Substitutions in a nanobody against a bacterial NYN domain-containing protein

The starting design is a 124-residue nanobody: QVQLQESGGGLVQAGGSLRLSCAASGRTGRLGDMGWFRQAPGKEREFVAAIDLLFGSTYDADSVKGRFAISRDNAKNTVYLQMNSLKPEDTAVYYCAAADFTGGLLRAGDYAYWGQGTQVTVSS

Its target is a bacterial NYN domain-containing protein: MLKKKKQRIYAFIDSQNLNVSTQKFGWKMDWRKFRKFLKDKYGVTRAYLFIGYVPEMMEMYEFLHGLGYGVVLKPTLEMHRIPKDASIKLEGEDKKPVKGNVDADMVLWTMKEMPNYDKAVIVTGDGDFFTLIEYLKEQGRLHKLLTPNVHYSSLFKPFQKNIEQLGKYHRQLSYKSRKPTPK

Computed backbone of the complex, before any changes:
């Protein structure tokens, strides 16, 4: 009797989109709980987390690695936010450079790792990933598309059967402080 | 064990600017969030701004949006609050706060470490 081969399911996580989106809905991801959730609910055997590199945060990247994430770091230009106290309109200058760089690395890693996984879980609500997700579905490789909240890109409509909204699990996935704060 | 030291407060005319600084020392390698809160006499402490140290995202209270900006100097474990177009209602004691990696958000109760505060007074 041949032993059944375990399915290799990899997750590819757009961490900036996830962080911003969950905060917008009033909660913060507990990354330890999220790694366990990916394993228990979707059978994820390897999880890649794509983050802009900030040298002073190396201990936190090591912490995330210790939780079971493959942390993929992209060099970033840190930008101080410029206060807006003028009435000048038509400004797109508040863009954070970290977001744009992560998109390319996430696509690259999802593609180059294809020989190593059977199915992929994509974690983002950003429509810039439409073509990647469409390709994975066409290849029979899309397991789930996990969106942070209900406000994901309308481009994802063709993937509705694969979509799950993480906000539905916010009580399970939230960071929660229980310690009193001294004054 | 983290210690926070604010600086940069003072007296300023309405319409003016100030920059507050908060230096973190001690075991800072596990900090995930830093932020600013303020308290005017007779009022509850309120959120002003915060920065997520891991992802770099910033969050501002509606009352200061477009006028205040939080930023950080990664090399010095220092967070700044640039305060522009100051109004008399911005008069308060400003507190720096920090949370471990899994802490922090928009609520004071999510922050474990606090500075002593720095007075900002905006005159008419």
């Amino acid at each position: 009797m041949l032993k059944k081969k375990k399915q290799r399911i990899y997750a590819f996580i757009d961490s900036q989109n996830l962080n911003v989106s969950t905060q917008k809905f009033g909660w913060k991801m507990d990354w330890r709980k999220f790694r366990k959730f990916l394993k228990d609910k979707y059978g994820v055997t390897r999880a890649y987390l794509f983050i802009g590199y900030v040298p002073e945060m190396m201990e936190m990247y090591e912490f995330l690695h210790g939780l079971g994430y493959g942390v993929v770091l992209k060099p970033t230009l840190e930008m101080h936010r410029i206060p807006k106290d003028a009435s000048i309109k038509l400004e797109g200058e508040d863009k954070k450079p970290v977001k744009g760089n992560v998109d390319a690395d996430m696509v690259l890693w999802t593609m180059k790792e294809m020989p190593n996984y059977d199915k992929a879980v994509i974690v983002t609500g950003d429509g810039d990933f439409f073509t990647l997700i469409e390709y994975l579905k066409e290849q029979g490789r899309l397991h789930k598309l996990l969106t942070p909240n209900v406000h994901y890109s309308s481009l994802f409509k063709p993937f509705q059967k694969n979509i799950e909204q993480l906000g539905k699990y916010h009580r399970q996935l939230s960071y929660k402080s229980r310690k009193p704060t001294p004054k | 064990q983290v210690q926070l030291q604010e600086s940069g407060g003072g007296l300023v005319q309405a319409g003016g600017s100030l920059r507050l600084s908060c230096a973190a020392s001690g075991r800072t390698g596990r900090l995930g969030d830093m932020g600013w809160f303020r308290q005017a006499p007779g009022k509850e402490r309120e959120f002003v701004a915060a920065i997520d140290l891991l992802f770099g995202s910033t969050y501002d209270a509606d009352s200061v949006k477009g006028r205040f900006a939080i930023s950080r100097d990664n090399a010095k474990n220092t967070v700044y609050l640039q305060m522009n177009s100051l109004k008399p209602e911005d008069t308060a004691v400003y507190y720096c706060a920090a949370a471990d990696f899994t802490g922090g958000l928009l609520r004071a109760g999510d922050y474990a470490y606090w500075g002593q505060g720095t007075q900002v007074t905006v005159s008419s």

Every structure here is predicted, and every binding outcome is inferred from those structures without any measurement. Residues are numbered sequentially along each chain, not by an antibody scheme.

In the binder's CDR2, L54 rests against target M57 and Y61, and F55 against target S15, N19, W31 and I51. In CDR3, F101 meets target W31, M60 and F63. Target K28 forms salt bridges with binder D33 and D52 and a hydrogen bond with the backbone of binder G103. Each mutant is built on the running best, initially this design, and compared with it.

What does L54V do in CDR2? It is predicted to weaken binding. Leucine lies against target M57 and Y61, whereas the valine mutant cannot be placed reliably. The shorter side chain may fail to reach those residues.

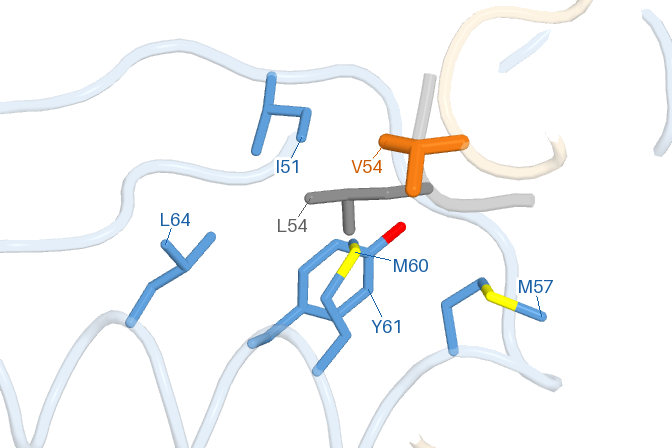
L54V near target M57, M60 and Y61, with the old side chain in gray, the new one in orange and the target's residues in blue. Throughout, dashed lines are the polar contacts of just the one model drawn; the description keeps to bonds found in a majority of the models.

How does Y59D, also in CDR2, fare? Computed binding is about unchanged. Tyrosine leans on target Q23, while aspartate only grazes it in a shifted pose, so the ring's contact seems dispensable. The substitution is not kept.

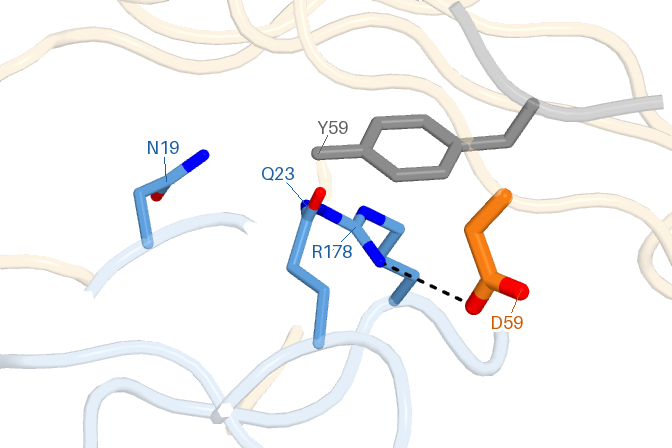
Y59D with target N19, Q23 and R178.

What happens with L54F/A108L, in CDR2 and CDR3? The mutant scores below the starting design. No dependable pose emerges. Binder A108 has no steady contact to lose, and phenylalanine may fit poorly where leucine meets target M57 and Y61, but either substitution could be responsible.

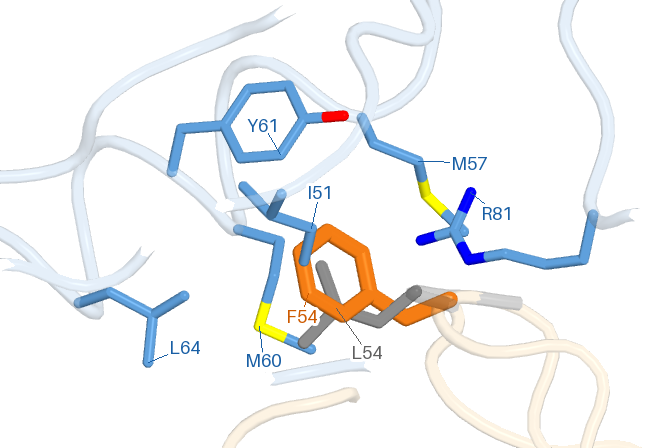
L54F among target I51, M57, M60 and Y61.

What comes of replacing glycines in CDR2 and CDR3 with G56Q/G103M? The mutant scores about level with the starting design, which stays the running best. The pose shifts, and binder Q56 brushes target V54. Binder M103 keeps the backbone hydrogen bond to target K28 and adds packing against target Y175 and R178, yet the added contacts bring no clear net gain.

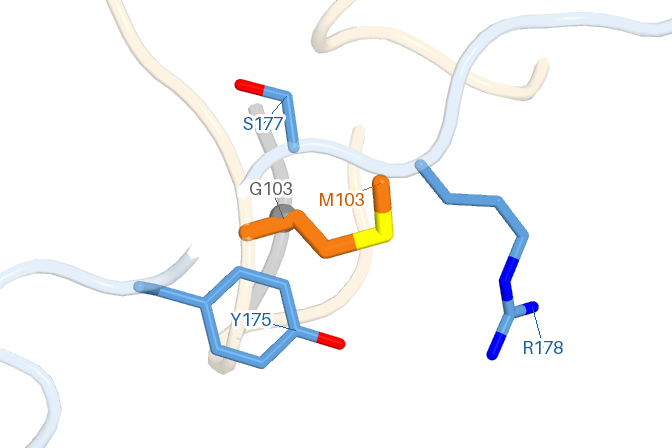
G103M beside target Y175, S177 and R178.

How does L54Q/D110E, in CDR2 and CDR3, compare? It is predicted to boost binding greatly and becomes the running best. Where leucine only packs, Q54 lies against target I51, M60 and Y61 and also hydrogen-bonds to target Y61 and the backbone of target G52. Its amide probably satisfies polar groups within an otherwise greasy patch. The longer E110 settles against target S177, which aspartate hardly reaches. As the pose shifts, binder F101 gains target E59 and binder R30 loses target F63. The hydrogen bonds make Q54 a plausible cause, though its share is not isolated.

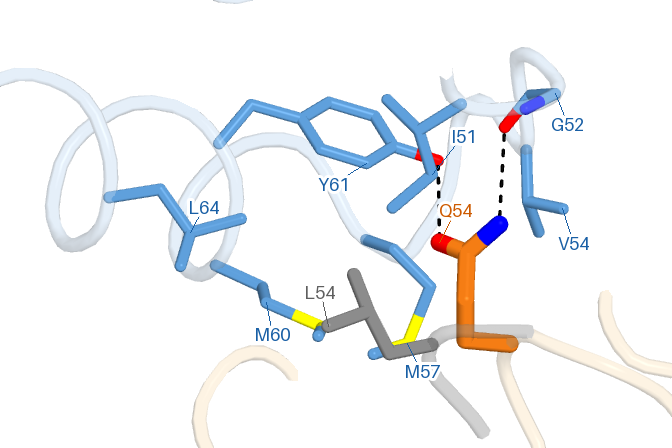
L54Q with target I51, G52, M57, M60 and Y61.

What is the effect of F55L, next door in CDR2? Computed binding goes down sharply. Phenylalanine spans target S15, Q16, N19 and I51, and with leucine the binder finds no convincing placement. Since this substitution comes alone, hydrophobicity appears insufficient here, and the ring's size or flat shape probably matters.

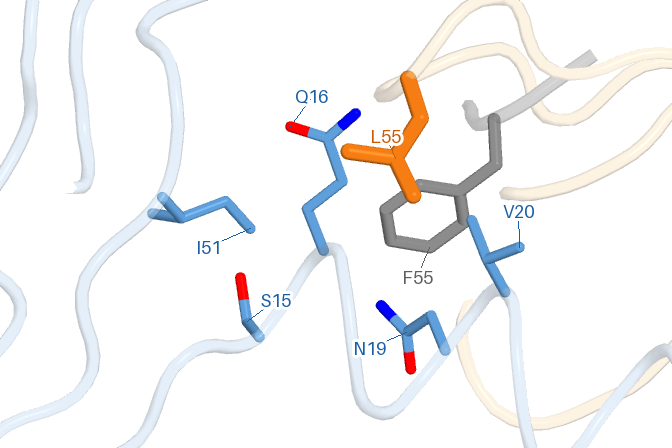
F55L beside target S15, Q16, N19 and I51.

Where does R27L/E110S, in CDR1 and CDR3, land? It scores far below the running best. Leucine gives up the salt bridge from binder R27 to target E59, and serine scarcely reaches target S177, against which E110 packs. Elsewhere, binder N74 loses target E56, while F55 gains a backbone hydrogen bond to target Q16. The loss of either long, charged side chain could explain the drop.

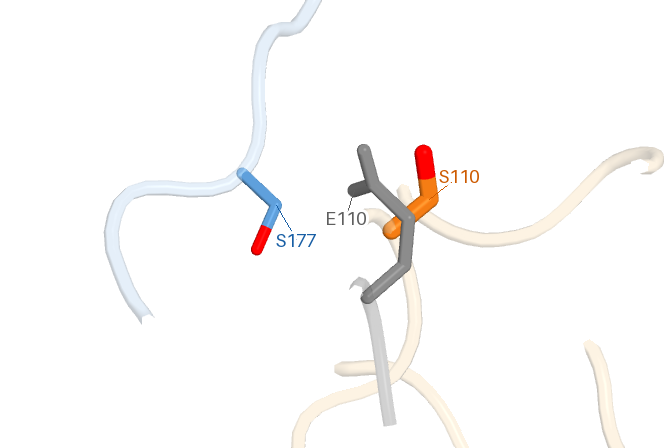
E110S next to target S177.

What does D52V/F55N do within CDR2? It is predicted to diminish binding greatly. In the running best, D52 hydrogen-bonds to target Q23 and pairs with target K28, while F55 covers the patch around target N19 and I51. Valine cannot make those polar bonds and asparagine lacks the ring, so both may contribute, but there is no trustworthy pose to inspect.

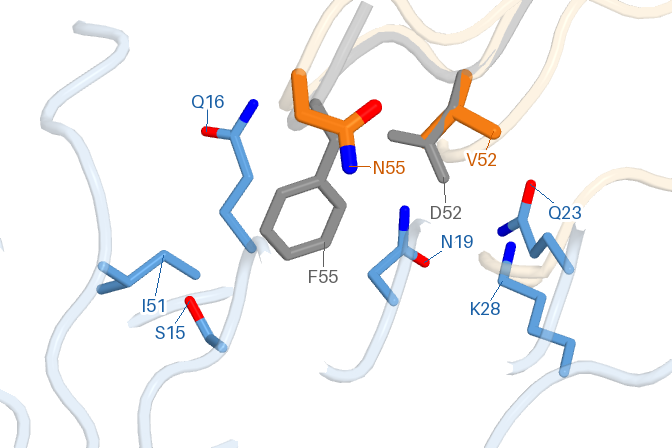
D52V/F55N laid onto the earlier design's pose, near target N19, Q23, K28 and I51.

How about D33N/L105P, in CDR1 and CDR3? Computed binding falls steeply. Neutral N33 loses the salt bridge to target K28. Binder L105 lies against target W27, whereas P105 only skims target K112 in a different pose. The lost charge, proline's constraint on the loop, or both may drive the rearrangement.

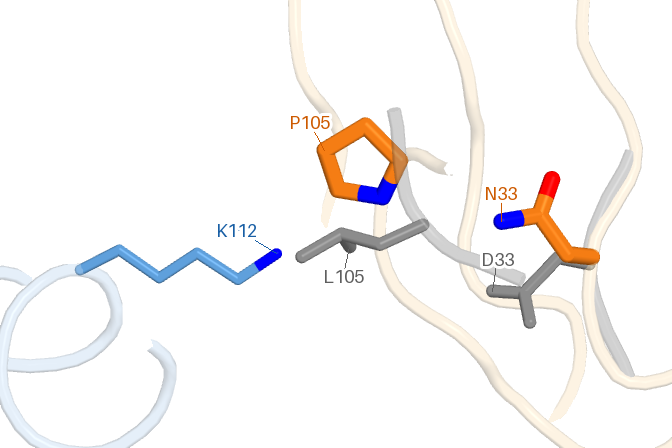
D33N/L105P with target K112, the old binder laid onto the new pose.

What follows from F101Y/G104L in CDR3? The mutant scores far below the running best. Binder F101 sits against target E59, M60 and F63, and G104 lightly touches target K28, but the mutant's placement is uncertain. A hydroxyl may be unwelcome in that largely nonpolar patch, or leucine may crowd the loop.

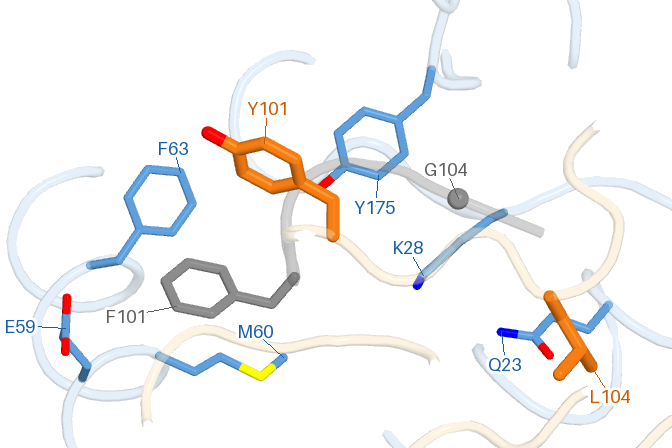
F101Y/G104L laid onto the earlier design's pose, near target K28, M60, F63 and Y175.

How does S57V/A108D, in CDR2 and CDR3, fare? It is predicted to strengthen binding, and both substitutions are carried forward. Serine only grazes target N19, V20 and Q23, while valine packs against V20, a plausible hydrophobic match. Binder F55 also gains contact with target M60 and a backbone hydrogen bond to target Q16. Position 108 has no steady partner before or after, which points toward V57 without proving it responsible.

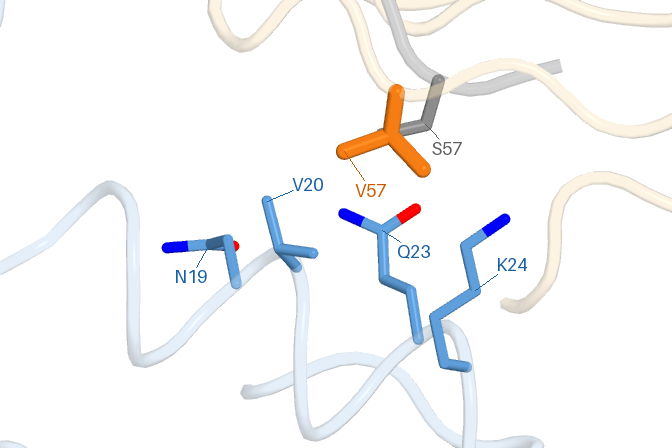
S57V beside target N19, V20, Q23 and K24.

What does G104P do in CDR3? Computed binding goes up, making this the running best. Glycine makes only glancing contact with target K28 and Y175, whereas proline rests against target Y175 and S177, and binder F101 gains a backbone hydrogen bond to target K28. The compact ring may add surface while holding the loop in a useful shape. The gain comes despite losing the salt bridge from binder D33 to target K28 and a hydrogen bond from binder Y59 to target Q23.

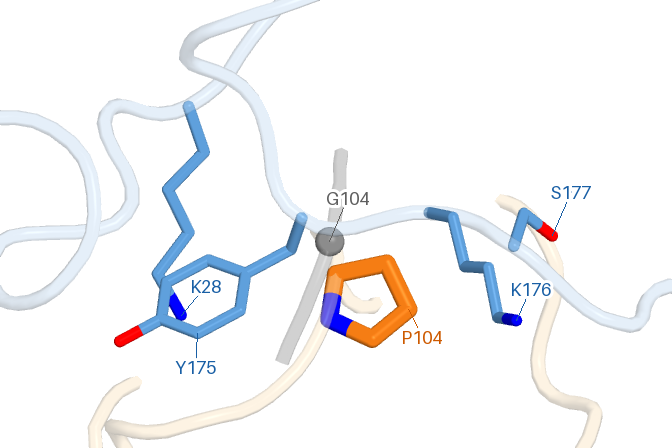
G104P with target K28, Y175, K176 and S177.

What happens with G29A/F55L, in CDR1 and CDR2? It is predicted to weaken binding greatly. Alanine makes firmer contact with target E59 than glycine does, but L55 retains only target Q16 and N19, losing S15, I51, M60 and the backbone hydrogen bond. The pose shifts, parting binder V57 from target V20 and binder N74 from target V54. This agrees with the result for F55L alone.

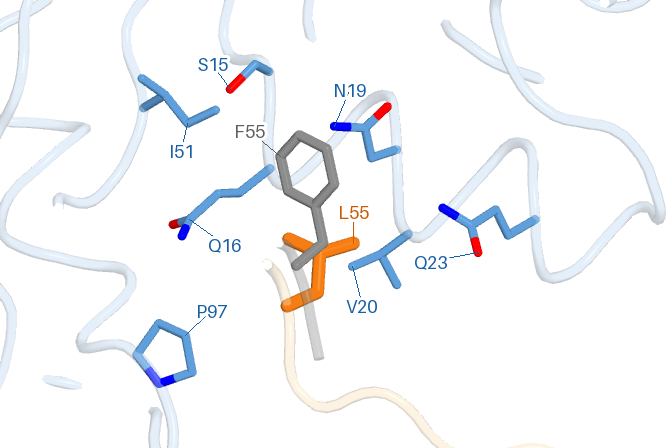
F55L among target S15, Q16, N19, V20 and I51.

How does Q54M/V57S in CDR2 compare? It scores far below the running best. Methionine touches the same target residues as glutamine, I51, M57, M60 and Y61, but lacks the hydrogen bonds to target G52 and Y61. Serine gives up valine's packing against target V20 and Q23, and binder F55 loses target M60 as the pose shifts. This fits a need for the amide at position 54, although V57S may share the blame.

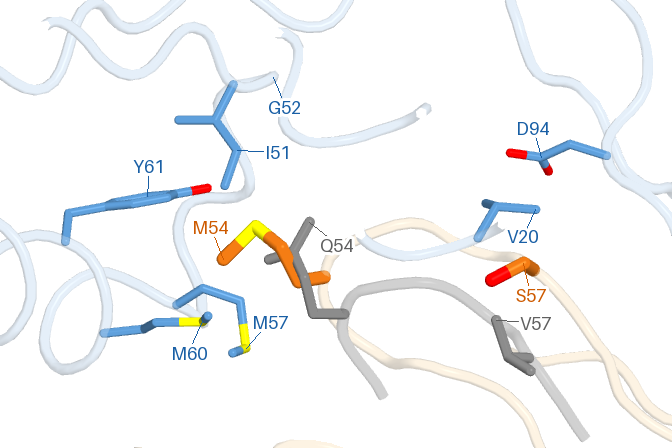
Q54M/V57S with target V20, I51, G52, M60 and Y61.

What comes of removing two CDR3 charges with D100G/D108N? Computed binding goes down markedly. In the running best, D108 now hydrogen-bonds to target S177 and lies against target K179, whose positive charge may suit it. N108 merely brushes target G26, and G100 loses aspartate's faint contact with target K28. The shifted pose also costs binder R30 its contact with target E59, and binder F55 and F101 their backbone hydrogen bonds. Glycine's flexibility could contribute alongside the lost charges.

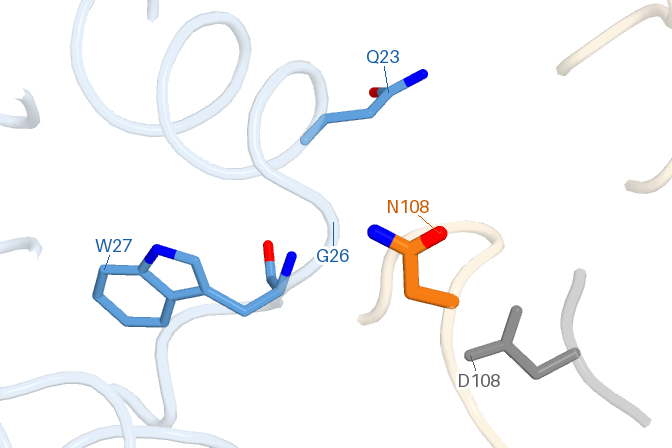
D108N near target Q23, G26 and W27, the old binder laid onto the new pose.

Where does L31R/Y59T, in CDR1 and CDR2, land? It is predicted to diminish binding severely. The mutant has no reliable pose, yet binder L31 and Y59 only graze target M57 and Q23, respectively. The contacts do not explain this result.

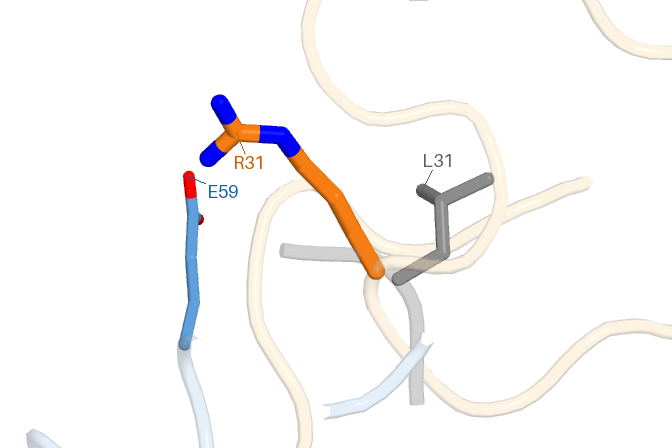
L31R laid onto the earlier design's pose, near target E59.

What does F55H/F101L do in CDR2 and CDR3? It scores far below the running best. Binder F55 reaches from target S15, Q16 and N19 to I51 and M60, while binder F101 covers target E59, M60 and F63. With a more polar ring at one site and no ring at the other, the mutant cannot be placed with confidence. Poorer packing at either is a reasonable explanation.

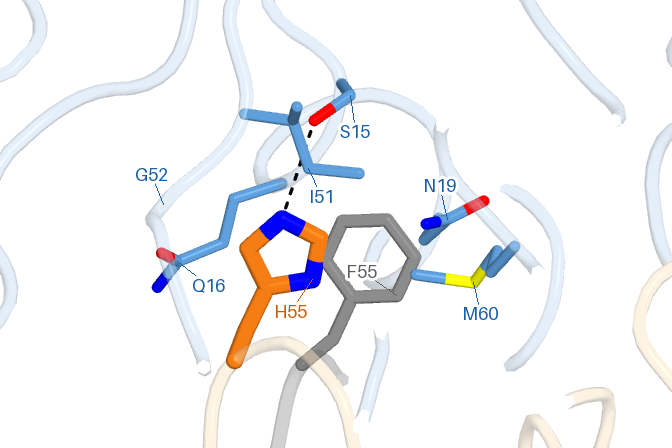
F55H beside target S15, Q16, N19, I51 and M60.

The best design overall carries L54Q/S57V/G104P/A108D/D110E, scores far above the start and has a confidently predicted interface: QVQLQESGGGLVQAGGSLRLSCAASGRTGRLGDMGWFRQAPGKEREFVAAIDLQFGVTYDADSVKGRFAISRDNAKNTVYLQMNSLKPEDTAVYYCAAADFTGPLLRDGEYAYWGQGTQVTVSS

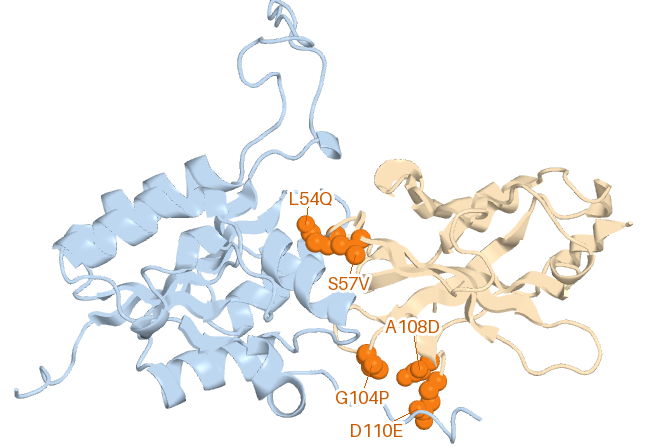
The whole final complex, with the target in pale blue, the binder in pale orange and side chains that differ from the start as orange spheres.

Against this target, the predictions favor a CDR2 that combines packing with well-placed hydrogen bonds. That means glutamine at 54 to bond with target G52 and Y61, phenylalanine at 55 to span the surface from target S15 and N19 to I51 and M60, and a small hydrophobic valine at 57 against target V20. Binder D52 adds a hydrogen bond to target Q23, and framework R72 and N74 engage target E78.

In CDR3, they favor phenylalanine at 101 against target M60 and F63, backbone hydrogen bonds from 101 and 103 to target K28, proline at 104 against target Y175 and S177, and acidic residues at 108 and 110 beside target S177, R178 and K179. The preferences for F55 and P104 rest on single substitutions, while the others are inferred from paired substitutions and contacts.

The predictions argue against replacing the ring at 55 or putting a purely nonpolar side chain at 54. Less directly, they discourage removing the binder's charges at 27, 52, 108 and 110. Extra contact alone, as with methionine at 103, need not improve computed binding.